# Designing a minibinder against Vampirovibrio CheW

The target is CheW from Vampirovibrio, a chemotaxis protein of the family that couples chemoreceptors to the kinase CheA. The site is a surface made largely of strands, with neighbouring loops and short helical segments, and it mixes hydrophobic side chains with polar and charged ones.

Target sequence: MASRSFATFLLNEQHYGIEILLIREINRQLEMTPIPHAADYIRGLLNLRGQIVTILDLNKRLGLKDTQLSERSHNIILKTDQELQNINNELVTAPDKVGFLVDDIQDVLIVSEEDIEFPPANLGKVDGQFLSGVIKQDNKLVAILSVEKLLRQVAFS

The starting design is a helical minibinder of 90 residues: NEAARLLEIGRRYAPMILKFLKENGLEVETVAKNEKLRRKYAEEILQQVVVKLHRDGLEGSFADYTDDQKVEALRTILPGVVEVARKLRQ

The predicted pose of the binder on its target:
């Protein structure tokens, strides 16, 4: 059995996580260029040292209440599929540069594979198709997101 | 360019991480022999440090943090790694 490590964060006061290996970097650059006519969950474009990154508002992507930016808001920038090839060929994101806007960064979560339960069909308003697992720890439920499914059907143009 | 930076960071801090794991009763010989596994674990620990320090309110990338900040973050994180590793050995 292998250990699994997750970066965790808040969306509308609920705990979520993604595989930590998917992360390229984290920042608080919250000013972005809007994209006309993009889906409402696309926050905009971030210029990260000359590289253009599309930022998704995860609250909106999951159908949750709109997020007000605060000093605790963060962008989690993902590795591309190409960057993942040299690390873990089973992990999938996207060919394009993408990041997630989240409400707040939380603790790293390190568990054994056996501690990850199958997700329910729904978790509150969140469709279970976007979940890859759930972890119960310290009287908290942490919903693990399927980044691959979050990024499916997203038009990167 | 990013891959080269990650390799240098890994080489600089991998001995400290391996020493800490060994001091806590974990055999690291298999990881030390496998470059792909070393790279994977170095990347995981690097991102765990970054997440922890952002959780603590310190903006930056791994390279921006001081050695003292990195070491303190590792001391917070590595006991959890050791605990999970011990469970997997049973």
């Amino acid at each position: 059995m292998a250990s699994r490590s997750f970066a965790t964060f808040l969306l509308n006061e609920q705990h979520y996580g993604i595989e930590i290996l998917l992360i390229r970097e984290i920042n608080r650059q919250l000013e972005m260029t809007p994209i006309p006519h993009a889906a409402d969950y696309i926050r905009g474009l971030l210029n990260l040292r000359g590289q253009i990154v599309t930022i998704l508002d995860l609250n909106k992507r999951l159908g949750l209440k709109d997020t007000q930016l605060s000093e605790r808001s963060h962008n989690i920038i993902l590795k591309t599929d190409q960057e993942l090839q040299n690390i873990n060929n089973e992990l999938v994101t996207a060919p394009d540069k993408v990041g997630f806007l989240v409400d707040d960064i939380q603790d790293v979560l390190i568990v054994s594979e056996e501690d990850i339960e199958f997700p329910p069909a729904n978790l509150g308003k969140v469709d279970g198709q976007f979940l890859s697992g759930v972890i119960k720890q310290d009287n908290k439920l942490v919903a693990i997101l399927s980044v691959e499914k979050l990024l499916r059907q997203v038009a990167f143009s | 360019n990013e891959a080269a930076r990650l390799l240098e960071i890994g080489r600089r801090y991998a001995p400290m991480i391996l020493k800490f794991l060994k001091e806590n009763g974990l055999e690291v010989e298999t990881v030390a022999k496998n470059e792909k596994l070393r790279r994977k674990y170095a990347e995981e620990i690097l991102q765990q440090v970054v997440v922890k320090l952002h959780r603590d309110g310190l903006e930056g990338s791994f390279a921006d943090y001081t050695d003292d900040q990195k070491v303190e973050a590792l001391r917070t994180i590595l006991p959890g790694v050791v605990e999970v590793a011990r469970k997997l050995r049973q």

All structures and effects on binding described here are computed, and none has been measured. Each mutant carries one substitution in the binder and is compared with the parent sequence, meaning the best design up to that point.

## Helix 3 and the strand face

V51I, in helix 3, is expected to enhance affinity greatly. The valine touches target A7, I20 and V108. Isoleucine keeps A7 and V108 and trades I20 for I26, and its extra carbon plausibly fills this hydrophobic patch better. The binder also shifts, bringing helix 1 against target S3, V108 and I110 while giving up contacts that include the salt bridge from binder R55 to target D107. The gain may therefore reflect the new seating as well. This mutant becomes the parent sequence.

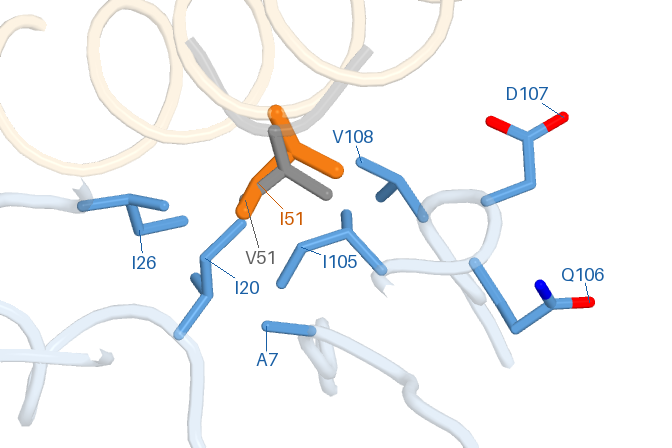
V51I beside target A7, I20, I26 and V108, with the old side chain in gray, the new one in orange and target residues in blue. Dashes in these pictures mark polar contacts in a single prediction; a bond that most other predictions lack is treated as absent in the text.

With R55Y, one turn along the helix, predicted affinity falls sharply. The arginine touches target Q106 and sits near the like charge of target R72. Tyrosine reaches target A7, I26 and I105 through V108, and hydrogen bonds to the backbone of T8, but the binder now adopts a different pose. These contacts seem to belong to a poorer arrangement, so R55 stays.

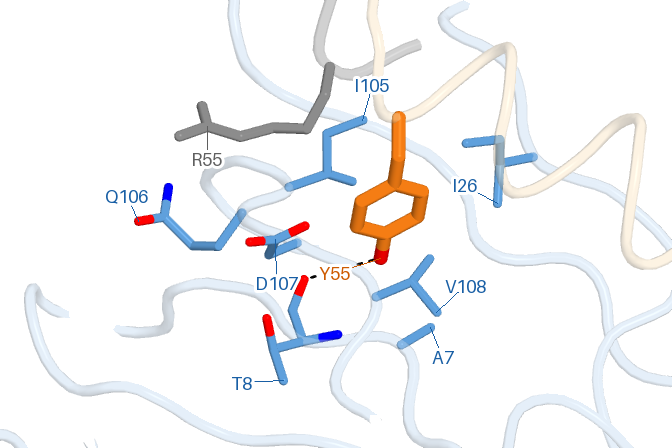
R55Y with target A7, T8, I26 and I105 through V108.

Q48W is predicted to be neutral. Glutamine hydrogen bonds to target S5 and rests against I20 and V108. Tryptophan, which has a hydrogen bond donor in its ring, preserves all of this and extends to target I110. There is evidently room for the bulk in the model, but with no net gain the glutamine is kept.

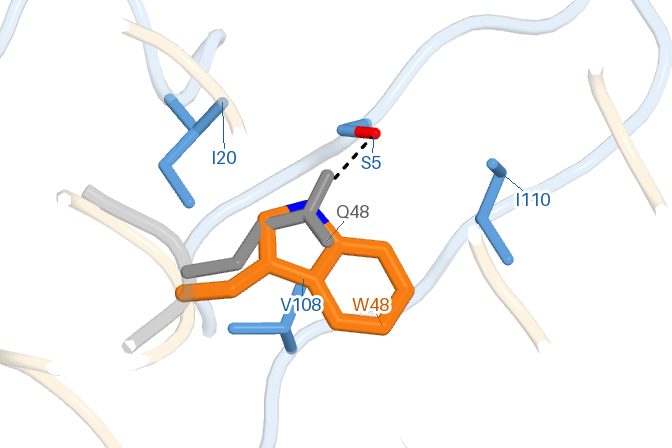
Q48W with target S5, I20, V108 and I110.

## Helix 1 and the middle of helix 3

The modelled interface improves with E23M, in helix 1. Glutamate lies against target I110 and hydrogen bonds to S112. Methionine gives up that bond but lies along target S3, I110, V111 and S112, while binder I51 picks up target I20. A flexible, uncharged side chain probably suits this partly hydrophobic stretch better than a carboxylate does. E23M joins V51I in the parent sequence.

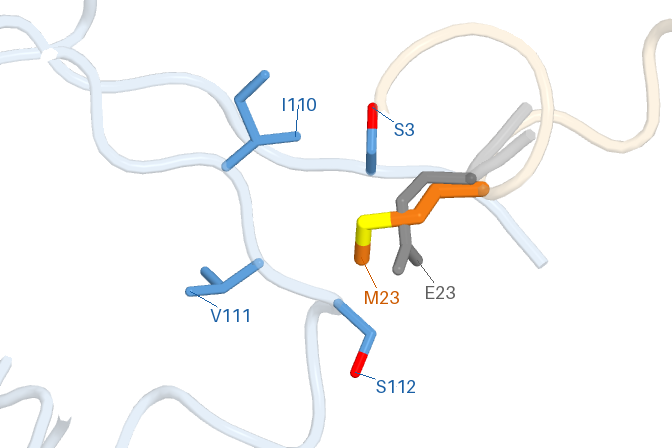
E23M with target S3, I110, V111 and S112.

Q47L leaves predicted affinity essentially unchanged. The helix 3 glutamine touches target I20 and I23 and hydrogen bonds to the backbone of I23 and R24. Leucine cannot make those bonds, but it keeps the hydrophobic contacts and adds target L21. One kind of interaction appears to pay for the other, and the substitution is not adopted.

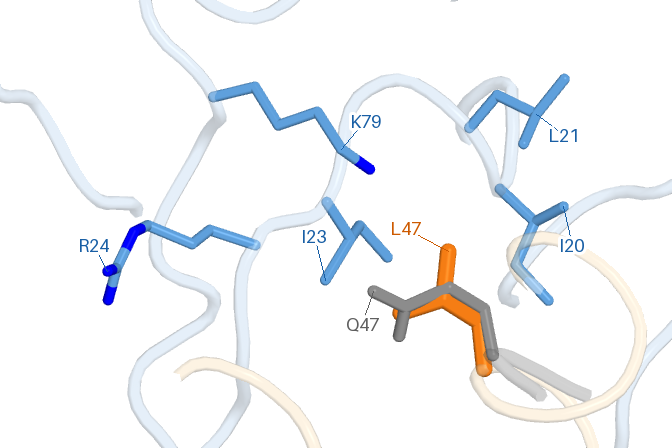
Q47L with target I20, L21, I23 and R24.

Q48M is a far poorer predicted binder. Methionine retains glutamine's contacts with target I20 and V108 and adds I110, but loses the hydrogen bond to S5. Binder M16 and M23 also lose contacts on the target. Since tryptophan kept the S5 bond and was tolerated, hydrogen bonding seems to matter more than size at position 48.

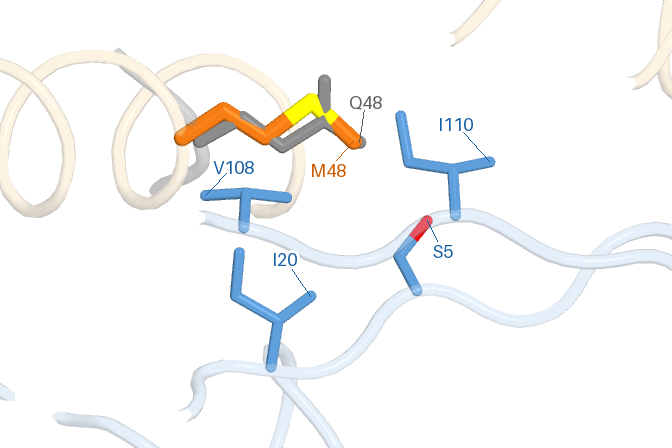
Q48M with target S5, I20, V108 and I110.

E44M, a turn earlier in helix 3, is expected to reduce affinity. Both glutamate and methionine touch target I20 and L21, but only glutamate contacts target S5 and hydrogen bonds to it. A salt bridge gained between binder E59 and target R28 does not make up the difference. This again suggests that the serine favors polar partners.

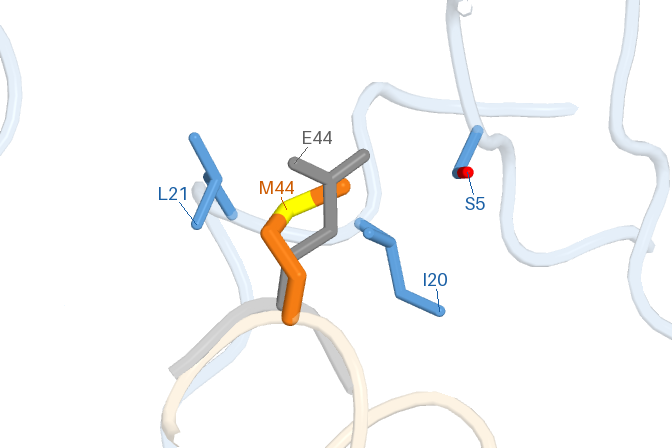
E44M with target S5, I20 and L21.

The modelled interface deteriorates markedly with N24D, in helix 1. Asparagine hydrogen bonds to target S3, and aspartate does too, adding a bond to that residue's backbone, so the local bonding does not explain the result. Binder M23 loses target S3 and V111, and binder M16 loses V108. The new charge may unsettle how helix 1 lies.

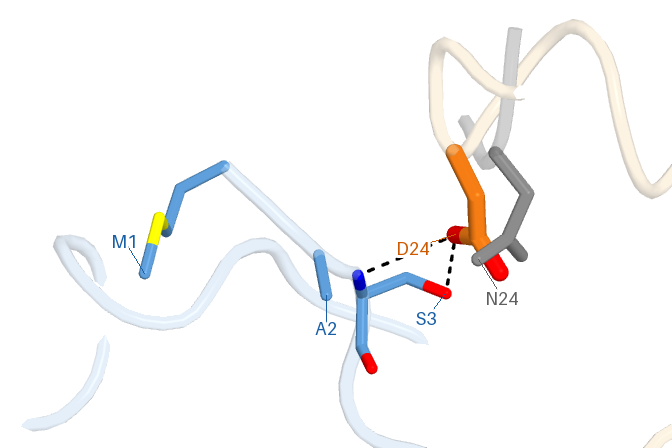
N24D with target M1, A2 and S3.

## The loop after helix 3

D64L is predicted to be strongly deleterious. This loop aspartate forms salt bridges with target R24 and R49. Leucine loses them and only grazes target A7, I20, I26 and V108, a different patch, which suggests that the binder has moved. A hydrocarbon side chain offers the arginines no compensating charge.

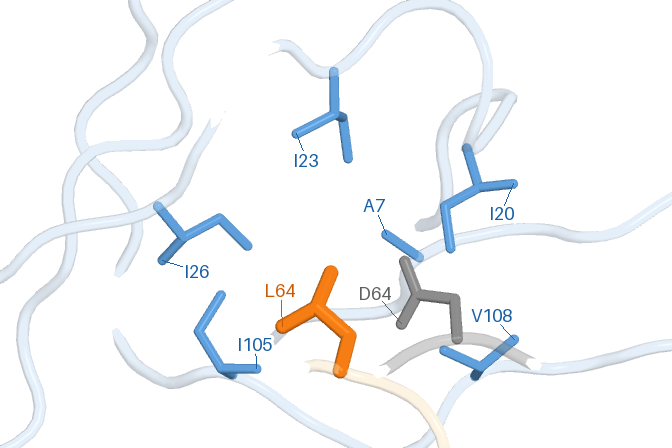
D64L, with the old binder laid onto the new pose, near target A7, I20, I26 and V108.

D64E makes no appreciable difference to predicted affinity. Glutamate preserves the salt bridges to target R24 and R49 and rests against R49, though it also comes near the like charge of target E25. Taken with the leucine result, this suggests that negative charge matters here and exact length does not. The parent sequence keeps its aspartate.

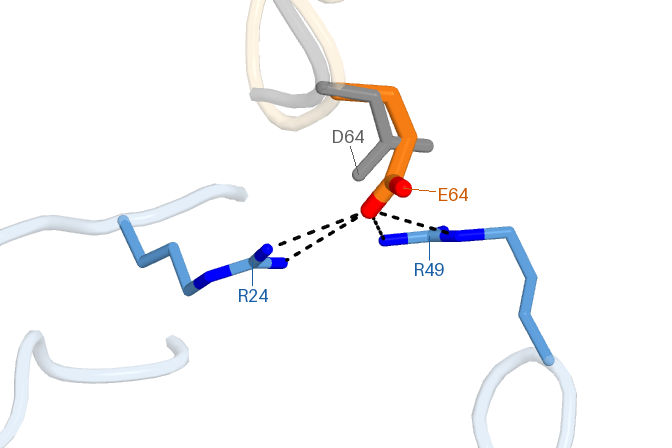
D64E with target R24 and R49.

## The flanks of the hydrophobic patch

E43P, in helix 3, is predicted to be neutral. Glutamate touches target L21, K79 and I87 and forms a salt bridge with K79, whereas proline makes no consistent contact with the target. Those interactions therefore look dispensable, or are offset by new ones, such as a hydrogen bond from binder H54 to target H74. Proline often strains a helix, and the mutant is not carried forward.

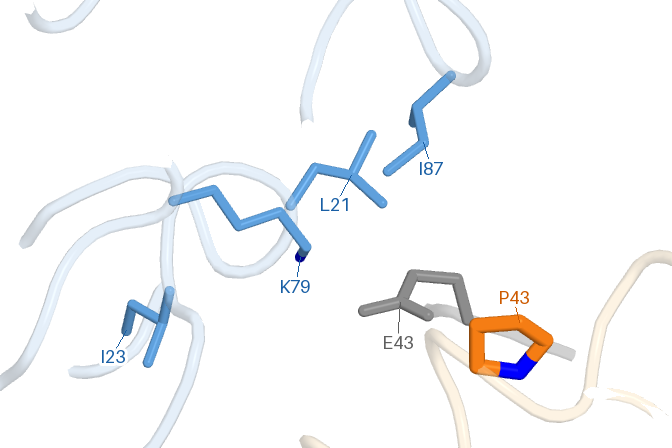
E43P with target L21, K79 and I87.

Predicted affinity drops steeply with Q47N. Asparagine still touches target I20 and I23, but it hydrogen bonds to the backbone of I20 and I23, where glutamine bonded to I23 and R24. The binder shifts, and its helix 1 residues M16, F20 and M23 all lose contacts. Leucine was tolerated without any such bonds, so the likely trouble is a shorter polar side chain satisfying its amide at the expense of the overall fit.

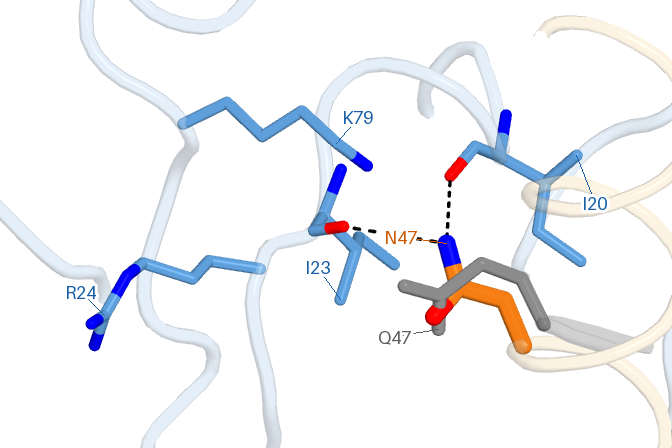
Q47N with target I20, I23 and R24.

M16I is about as good a predicted binder as the parent sequence. This helix 1 methionine touches target V108, and isoleucine touches both V108 and I110. Either hydrophobic side chain seems adequate, and M16 remains.

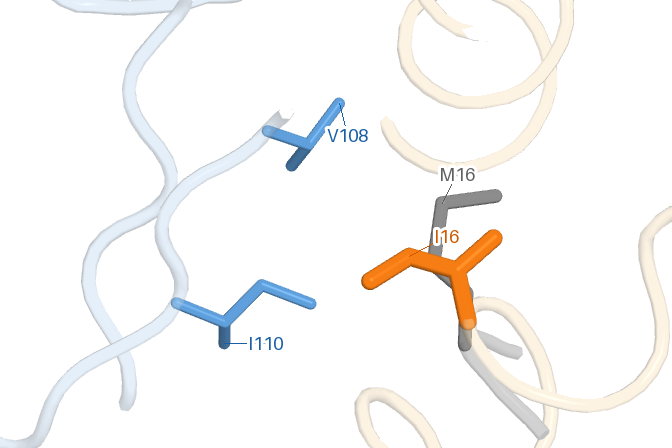
M16I with target V108 and I110.

E43F is expected to reduce affinity substantially. Phenylalanine touches target L21 and K79 but loses I87 and the salt bridge. Proline gave those up without penalty, so their loss is an insufficient explanation. The large ring may instead disturb its surroundings: binder Q47 loses its bond to the backbone of target R24, and binder M16 parts from target V108.

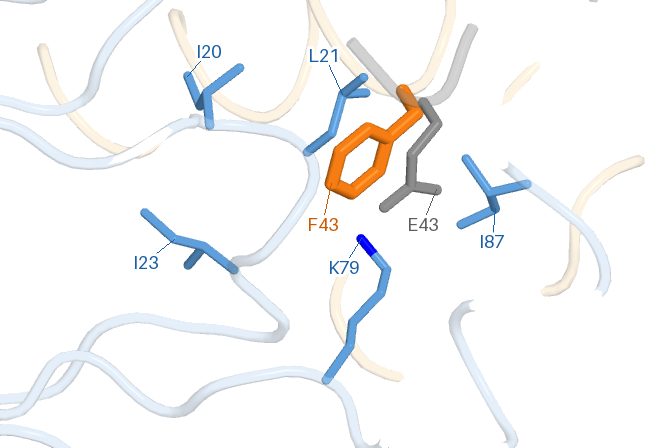
E43F with target L21, K79 and I87.

With M23V, the modelled interface deteriorates. Valine keeps target S3 and I110 but no longer reaches V111 or S112, and binder M16 loses target V108. Methionine has now outperformed both glutamate and valine, which suggests that position 23 benefits from length and nonpolar character together.

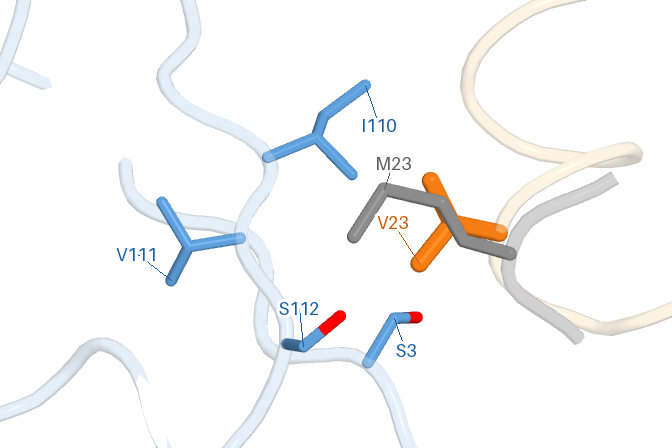
M23V with target S3, I110, V111 and S112.

E43K is predicted to be deleterious. Lysine holds none of glutamate's contacts with target L21, K79 and I87 and forms no lasting ones of its own. That was also true of the neutral proline, so the contacts alone do not account for the drop. Repulsion from target K79 is a plausible cause.

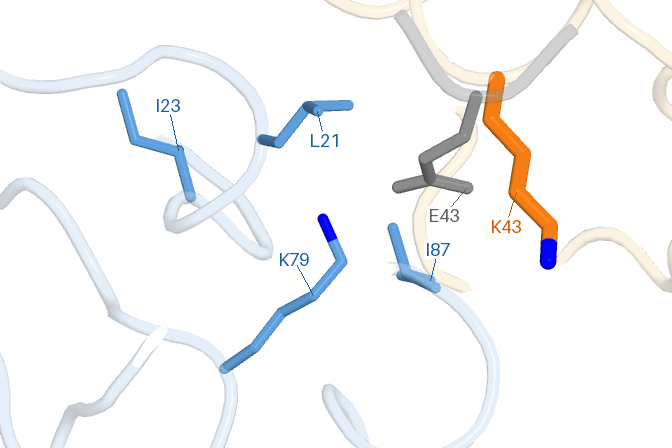
E43K with target L21, K79 and I87.

## Helix 3 beside target D107

Predicted affinity rises with K52M. The lysine lies against target D107 and forms a salt bridge with it. Methionine keeps the contact without the charge and extends to target V108. Nearby, binder H54 gains target H74 and I105, and binder R55 gains a backbone hydrogen bond with target R72. Wider hydrophobic coverage next to binder I51 apparently outweighs the lost salt bridge, perhaps because R55 can pair with D107. K52M enters the parent sequence.

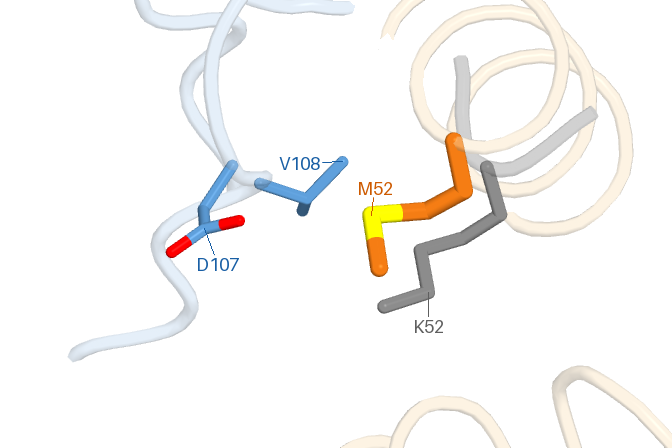
K52M with target D107 and V108.

R55K has no clear effect on the modelled interface. Like arginine in this parent sequence, lysine lies along target I105, Q106 and D107 and forms a salt bridge with D107, although the backbone hydrogen bond with target R72 disappears. In contrast with tyrosine, either long, positive side chain seems to serve. Arginine is retained.

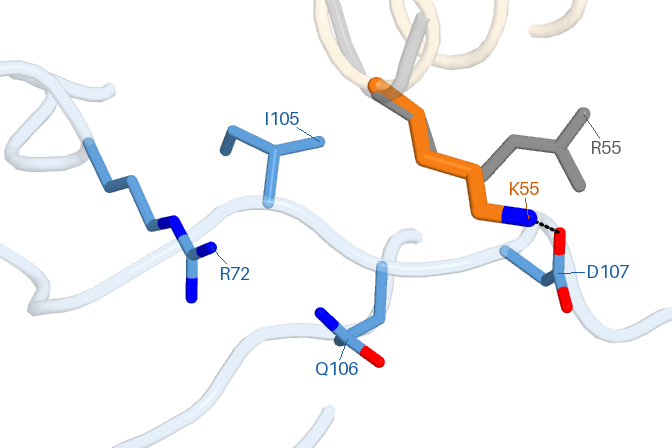
R55K with target R72, I105, Q106 and D107.

## What CheW wants from a binder

The best design combines V51I, E23M and K52M. It is a far better predicted binder than the starting design, and its interface is modelled with confidence.

Final sequence: NEAARLLEIGRRYAPMILKFLKMNGLEVETVAKNEKLRRKYAEEILQQVVIMLHRDGLEGSFADYTDDQKVEALRTILPGVVEVARKLRQ

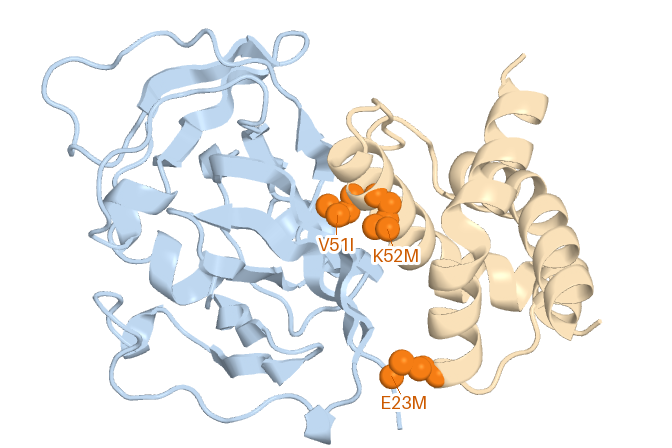
The final complex, with the target in pale blue, the binder in pale orange and side chains that differ from the start as orange spheres.

The predictions favor a hydrophobic centre on helix 3, with isoleucine at binder position 51 covering target A7, I20, I26 and V108, and methionine at 52 beside it. Helix 1 extends that coverage toward target V108 through S112. It does best with a long nonpolar side chain at 23, while methionine and isoleucine do equally well at 16.

Around this centre, the predictions favor specific polar partners. Binder positions 44 and 48 do best with side chains that hydrogen bond to target S5, and 24 with a neutral asparagine facing target S3. Position 64 calls for an acid to meet target R24 and R49, and 55 for arginine or lysine near target D107. Position 47 accepts glutamine or leucine, and 43 can keep its glutamate, although its salt bridge looks optional.

The predictions disfavor methionine at binder positions 44 and 48, leucine at 64 and aspartate at 24. They also count against aromatic rings at 43 and 55, lysine at 43 near target K79, and shortening to valine at 23 or asparagine at 47. Several of the poorest mutants gain contacts locally while the binder moves or helix 1 loses its grip, so each substitution is best judged by its modelled effect on the whole interface.